Researcher: The target is a glutaredoxin domain-containing protein from an Elusimicrobiota bacterium, possibly just one domain of it. Its sequence is: MVKKVKVYALSTCGWCRKTTEWLKKNNIRAEVIYTDRIEDPAEKEKLSAEARAKAGRLTFPTVVICDASDECVITGYDPAEMERKLLK

The binder is a nanobody, which starts as: QVQLVESGGGSVQAGGSLRLSCAASGKTYNLHVVGWFRQAPGKEREGVAALDLYDGRPYYADSVKGRFTVSLDNAKNTVYLQMNSLKPEDTALYYCAATKYAGVEPFRPEEYDYWGQGTQVTVSA

Structure prediction before any mutation:
């Protein structure tokens, strides 16, 4: 079963960099949304609101893992939880 | 949601230079990697160069390393492929491609969601 991974991030965030580097290192196909790179204010607010809705607050990184009808949200750099959800 | 338009192809003598451009439009904030691929007649499409747009890390196929350079003009949403010291074996149709995904193998075409139309590069002896 293929999991879809989305990461809401800031391009200047060290924990976001560690998270994306972990995903790259483990060959996890992940959509990474750098909200601070969005020039259109309406699109930026839309995607920031999505991240806030998923995590309960606006925090970066926010990792969303979708598996058929299931969804898991990991906030912050958490390689142990990412391993548990993505490598088993 | 993203459109890619290549330009800069053409004919050049061996030893010459060309610069290809890949202009991106649409929801480009989502793009993570831009890759350059080429396909010569009778051959399979192969990866040539790629650029990770987040950390600026370039990737090059061994056959072009030291001769080709990939770069980004962020203000223009355009990725360039500078091709120096061109050889007849560089003759091919060149495509730019983009993916919104991290964690991809940069030279695997199936990793890329968006493709340009291709621009022809012909290098004569």
């Amino acid at each position: 079963m293929v999991k879809k991974v989305k990461v809401y991030a800031l391009s200047t965030c060290g924990w976001c960099r560690k998270t994306t580097e972990w995903l790259k290192k483990n060959n996890i196909r992940a959509e990474v949304i750098y909200t601070d790179r969005i020039e259109d204010p309406a699109e930026k607010e839309k995607l920031s609101a999505e991240a806030r809705a998923k995590a309960g607050r606006l925090t970066f990184p926010t990792v969303v893992i979708c598996d058929a009808s299931d969804e898991c949200v990991i906030t912050g750099y958490d390689p142990a939880e990412m391993e548990r959800k993505l490598l088993k | 949601q993203v459109q890619l338009v290549e330009s800069g192809g053409g004919s050049v003598q061996a030893g010459g230079s060309l610069r290809l451009s890949c202009a991106a439009s649409g929801k480009t904030y989502n793009l993570h990697v831009v890759g350059w691929f080429r396909q010569a007649p009778g051959k399979e499409r192969e990866g040539v160069a790629a650029l990770d747009l987040y950390d600026g890390r370039p990737y090059y196929a061994d056959s072009v390393k030291g001769r080709f350079t990939v770069s980004l003009d962020n203000a223009k949403n355009t990725v360039y492929l500078q091709m120096n010291s061109l050889k007849p074996e560089d003759t091919a149709l060149y495509y730019c491609a983009a993916t919104k995904y991290a964690g991809v193998e940069p030279f695997r075409p199936e990793e890329y969601d968006y493709w340009g139309q291709g621009t022809q590069v012909t290098v004569s002896a």

Where does it sit?

Modeller: Across the target strand from Glu31 to Tyr34 and the neighbouring loops and helices. Numbering is sequential along each chain, with no antibody scheme. All structures, gains, losses and ties here are computed, not measured.

Researcher: Does Y29N+N30E weaken or strengthen binding?

Modeller: It weakens predicted binding greatly, so the starting design stays. In CDR1, Tyr29 lies against target Ile38, Glu43 and Leu47 and hydrogen-bonds to Glu43, while binder Asn30 hydrogen-bonds to target Glu31. The variant cannot be placed reliably. Plausibly, asparagine covers too little of the greasy patch and glutamate repels Glu31.

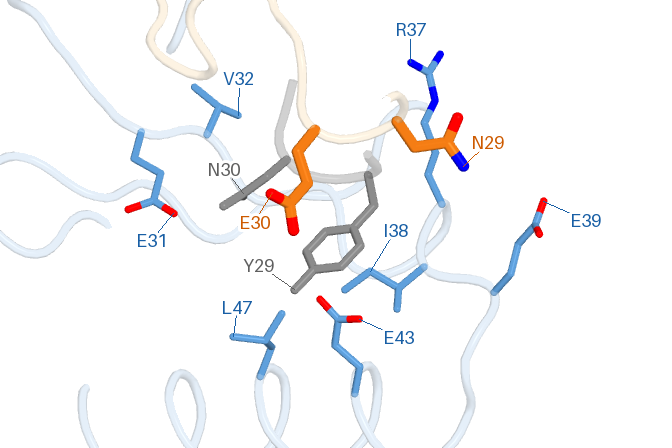
Y29N+N30E, with old side chains gray, new ones orange and target residues, including Glu31, Ile38, Glu43 and Leu47, blue. In every panel, a dashed line is a polar contact in that particular model; a bond that most other predictions lack is treated as absent in the text.

Researcher: Is Y29F+E105R better, worse or the same as the starting design?

Modeller: Better in the predictions, and both edits carry forward. Binder Phe29 loses the hydrogen bond but keeps its ring against target Ile38, Glu43 and Leu47, so the hydroxyl seems dispensable. Position 105 in CDR3 makes no lasting contact either way. Binder Arg57 also gains a salt bridge to target Glu21. Neither edit can take sole credit.

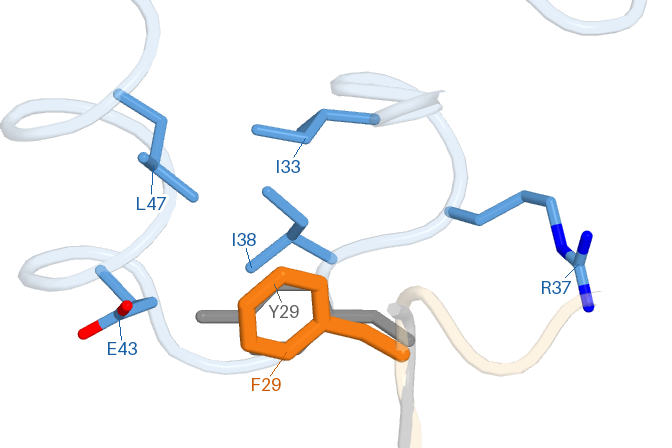
Y29F beside target Ile38, Glu43 and Leu47.

Researcher: Should I expect N30Q+D113N to boost binding?

Modeller: No, expect a decline. The binder's longer Gln30 loses the hydrogen bond to target Glu31, and neutral Asn113 in CDR3 gives up the salt bridge Asp113 makes with target Arg29. Binder His32, Arg57 and Lys100 also lose polar links to target Lys24, Glu21 and Glu31, respectively, suggesting a wider loosening.

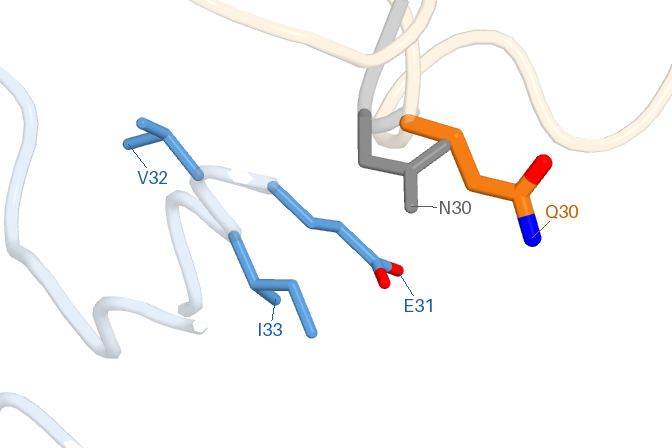
N30Q beside target Glu31, Val32 and Ile33.

Researcher: Does D52G+G103L weaken or strengthen binding?

Modeller: It weakens it sharply in the predictions, leaving no dependable placement. Removing Asp52 from CDR2 takes away a salt bridge to target Lys24. Gly103 in CDR3 only skims the target around Leu23, Lys24 and Asn27, where a leucine may not fit.

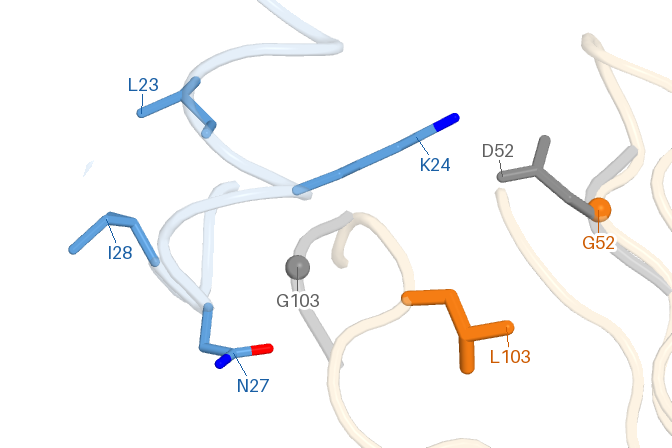
D52G+G103L laid onto the earlier design's pose, near target Leu23, Lys24, Asn27 and Ile28.

Researcher: Is D55G+D113V better, worse or the same as the best design so far?

Modeller: Far worse, as modelled, and its position on the target is uncertain. Asp55 in CDR2 sits near the like charge of target Glu21, but also pairs with target Lys24. Losing that pairing and binder Asp113's bridge to target Arg29 probably outweighs any relief from repulsion.

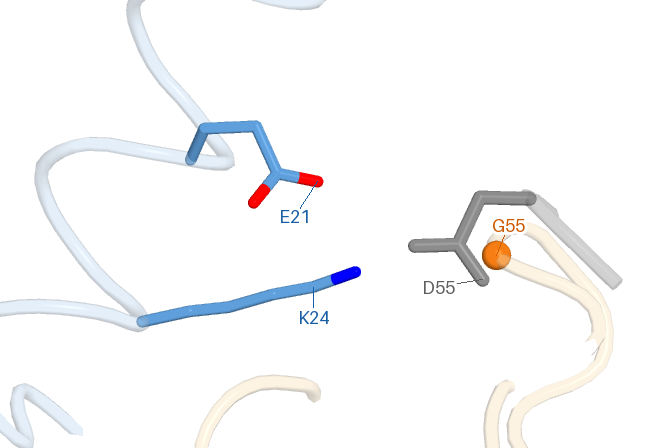
D55G beside target Glu21 and Lys24.

Researcher: Should I expect A102I to boost binding?

Modeller: Yes, a boost is predicted, and A102I carries forward. Ala102 in CDR3 rests against target Lys24 and makes a backbone-to-backbone hydrogen bond with Ala30. Isoleucine preserves both and extends the packing to target Thr20, Leu23, Ala30 and Val32. It probably fills a largely nonpolar hollow between helix and strand. This lone edit wins even though binder His32 lets go of target Lys24, and binder Arg57 of target Glu21.

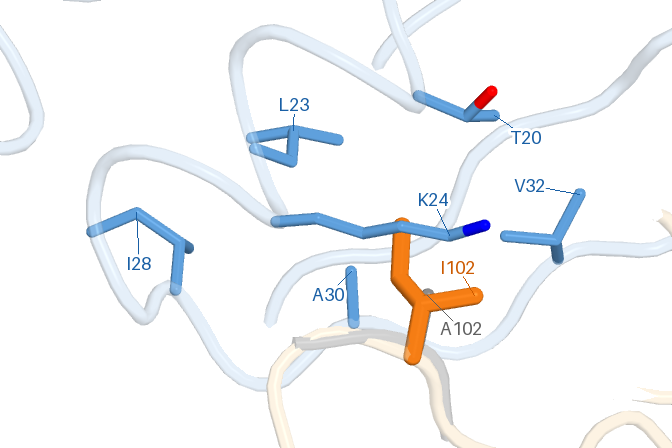
A102I among target Thr20, Leu23, Lys24, Ala30 and Val32.

Researcher: Does N30Y+Y101T weaken or strengthen binding?

Modeller: It weakens predicted binding. Binder Asn30 by now only grazes the strand, and tyrosine there reaches target Ile33. In CDR3, however, Tyr101 spans target Arg29, Ala30 and Glu31, and the smaller threonine falls short of Glu31. That lost coverage may be the cost, though Tyr30 could contribute.

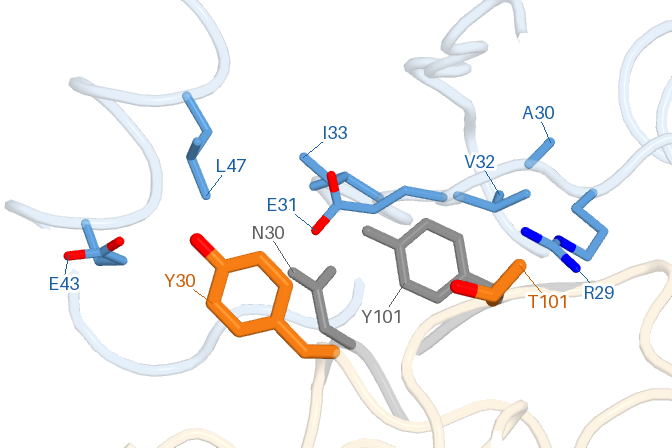
N30Y+Y101T along target Arg29, Ala30, Glu31 and Ile33.

Researcher: How does F29Y+I102M compare with the best design so far?

Modeller: It is predicted to be far worse. Binder Tyr29 regains its hydrogen bond to target Glu43, and Met102 touches the same residues as isoleucine, while binder His32 slips off target Tyr34. These contacts hardly explain so large a drop. Flexible methionine may cost more to hold in place.

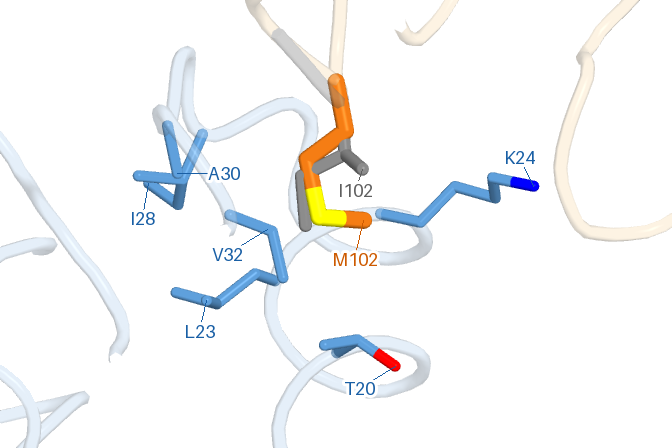
I102M among target Thr20, Leu23, Lys24, Ala30 and Val32.

Researcher: Should I expect Y54I+V104I to boost binding?

Modeller: No, expect about the same, so neither edit is kept. In CDR2, Ile54 stays against target Tyr34 but loses tyrosine's packing and hydrogen bond at target Ser11. In CDR3, Ile104 settles against target Arg29, which valine only brushes. The changes may cancel, or both may matter little.

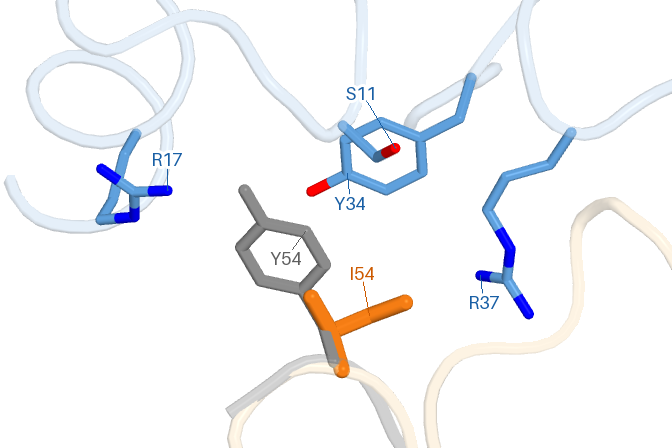
Y54I near target Ser11, Arg17, Tyr34 and Arg37.

Researcher: Does F29Y+T99N weaken or strengthen binding?

Modeller: It weakens computed binding greatly. Binder Tyr29 again hydrogen-bonds to target Glu43, and position 99 in CDR3 loses only a faint touch on target Arg29, so the contacts offer little explanation. Both designs restoring tyrosine fare badly, hinting that its hydroxyl costs more to pull from water than the bond repays, but neither isolates it.

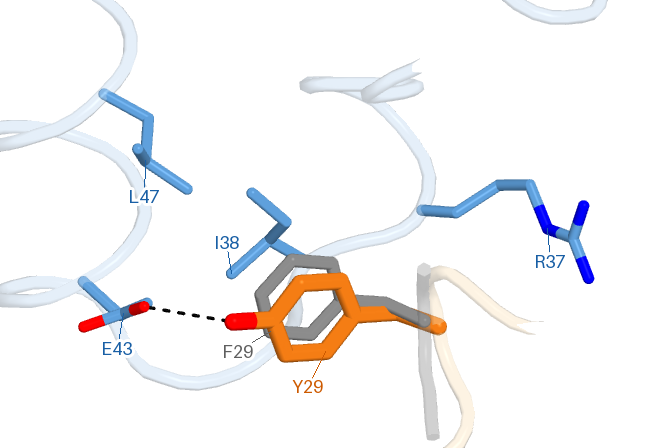
F29Y beside target Ile38, Glu43 and Leu47.

Researcher: Is F29W+Y54K better, worse or the same as the best design so far?

Modeller: Worse, by prediction. Binder Trp29 keeps target Ile38 and Glu43 but misses Leu47, so the larger ring may fit less well. Binder Lys54 retains target Tyr34 and loses Ser11. Since the Ile54 design loses Ser11 without a net penalty, tryptophan's shape or lysine's charge seems the likelier cause.

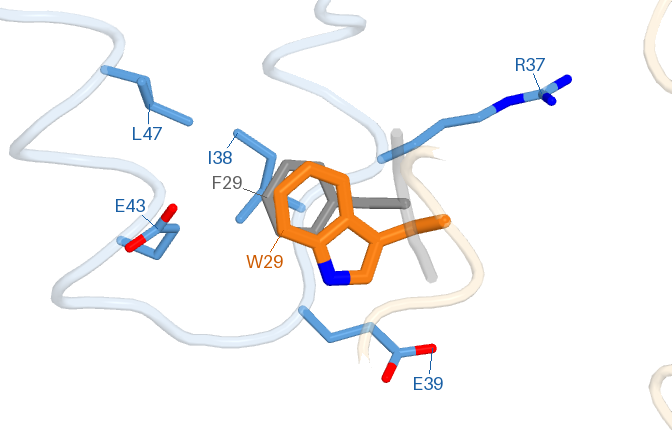
F29W beside target Ile38, Glu43 and Leu47.

Researcher: Should I expect F29G to boost binding?

Modeller: No, expect a decline. Glycine has no side chain to lay against target Ile38, Glu43 and Leu47, and those contacts vanish. As a lone edit, it shows that binder Phe29 contributes in the predictions, probably by shielding nonpolar surface from water.

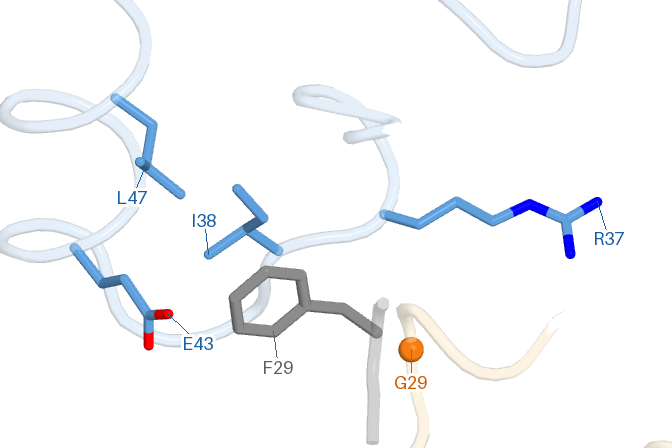
F29G beside target Ile38, Glu43 and Leu47.

Researcher: Does I102L+D113K weaken or strengthen binding?

Modeller: A large weakening is predicted. Binder Leu102 keeps isoleucine's partners, but Lys113 replaces the salt bridge to target Arg29 with a positive side chain that finds no partner. Binder Lys27 also ends up near the like charge of target Lys46. Charge is a plausible cause, although leucine's different branching may matter too.

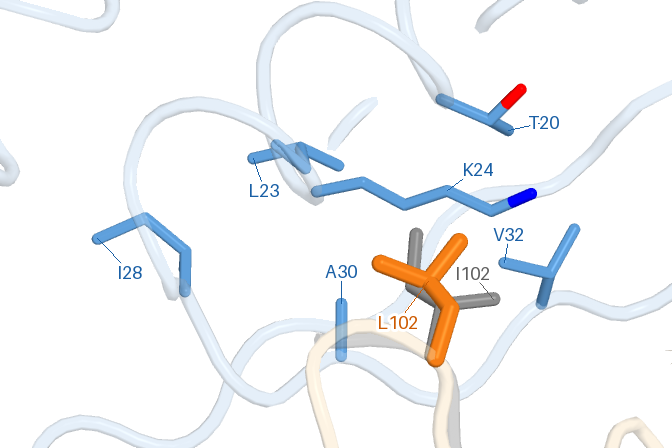
I102L among target Thr20, Leu23, Lys24, Ala30 and Val32.

Researcher: Is K100L+E111Y better than the best design so far, worse or level?

Modeller: Far worse, as modelled. Both edits lie in CDR3. Lys100 lies along target Glu31, which leucine scarcely reaches. Binder Glu111 holds target Arg29 through a salt bridge and a backbone hydrogen bond, and tyrosine keeps neither. Binder Val104 now leans on that arginine, apparently a poor substitute for complementary charges.

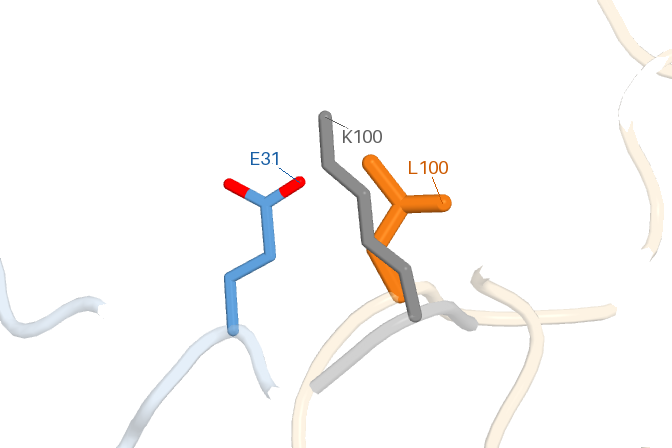
K100L beside target Glu31.

Researcher: Should I expect K27R+I102Y to boost binding?

Modeller: No, expect a steep decline, with no trustworthy bound arrangement. Lys27 in CDR1 forms a salt bridge with target Glu43, and arginine at least preserves the charge. Tyrosine may be too bulky for the hollow that binder Ile102 occupies, making it the likelier culprit, though that is an inference.

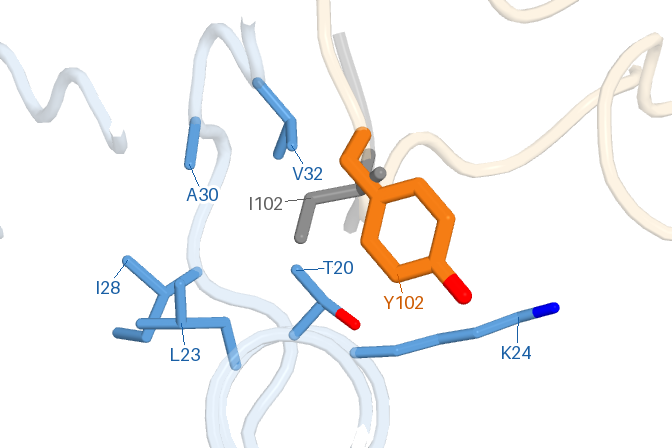
I102Y with target Thr20, Leu23, Lys24, Ala30 and Val32.

Researcher: Does N30R+H32N weaken or strengthen binding?

Modeller: It strengthens predicted binding greatly, and both CDR1 edits carry forward. Where Asn30 merely grazes the strand, Arg30 forms a salt bridge with target Glu31. Binder Asn32 trades histidine's contact with target Tyr34 for a hydrogen bond to the backbone of target Val32. A long positive side chain suits an exposed acid, and a small amide suits a strand's edge, so either or both may supply the gain.

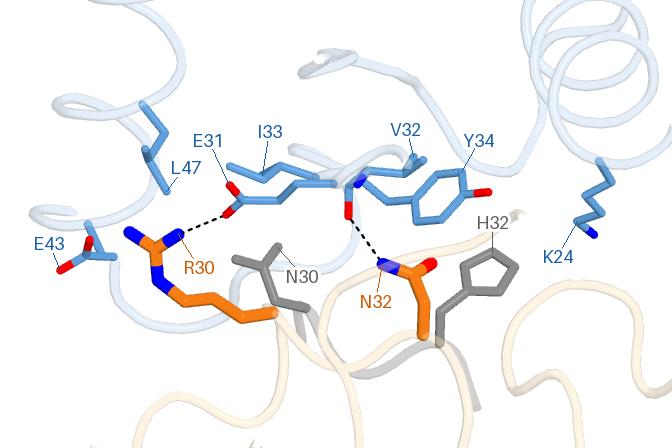
N30R+H32N along target Glu31, Val32, Ile33 and Tyr34.

Researcher: Is D55F+G103E better, worse or the same as the best design so far?

Modeller: Far worse in the predictions. Binder Phe55 gains contact with target Arg17 and Tyr34 but forfeits aspartate's salt bridge to Lys24. Binder Glu103 skims target Lys24 and Arg29 without pairing with either, while binder Val104 now meets target Lys24 and Asn27. The added packing apparently cannot offset the lost bridge, the loss of glycine's flexibility, or both.

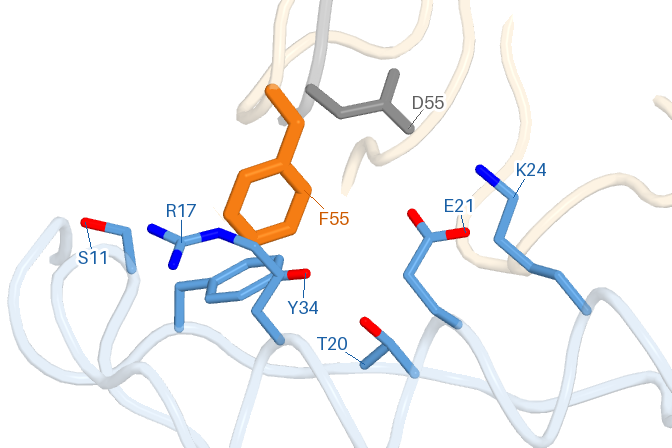
D55F near target Arg17, Glu21, Lys24 and Tyr34.

Researcher: Which design is best overall?

Modeller: Y29F+N30R+H32N+A102I+E105R, predicted to be far better than the start, with a confidently modelled interface. Its sequence is: QVQLVESGGGSVQAGGSLRLSCAASGKTFRLNVVGWFRQAPGKEREGVAALDLYDGRPYYADSVKGRFTVSLDNAKNTVYLQMNSLKPEDTALYYCAATKYIGVRPFRPEEYDYWGQGTQVTVSA

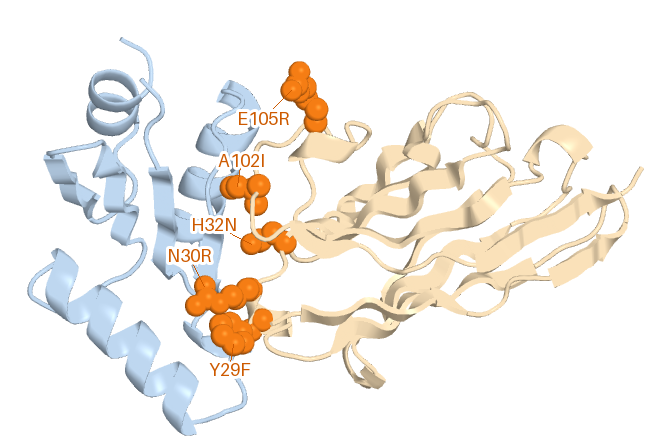
The whole final complex, with the target pale blue, the binder pale orange and side chains that differ from the start as orange spheres.

Researcher: What does this target want from a binder?

Modeller: The predictions favor nonpolar anchors on either side of its strand, and single edits support both. Binder Phe29 covers target Ile38, Glu43 and Leu47. Binder Ile102 fits among target Thr20, Leu23, Lys24 and Val32, its backbone bonded to Ala30. Along the strand, they favor binder Arg30 and Asn32 together, offering a positive charge to target Glu31 and an amide to the backbone of target Val32, with binder Lys100 and Tyr101 alongside.

Around that core, they favor complementary charges: binder Asp52 and Asp55 for target Lys24, binder Glu111 for target Arg29, and binder Arg57 for target Glu21. Binder Asp113, which pairs with Arg29 in earlier designs, also looks worth keeping.

They argue against removing those acids, replacing Gly103 with something large, or moving away from phenylalanine at 29 and isoleucine at 102, even when a substitute touches the same residues. Most of these warnings come from paired edits, so the blame on any one position is tentative.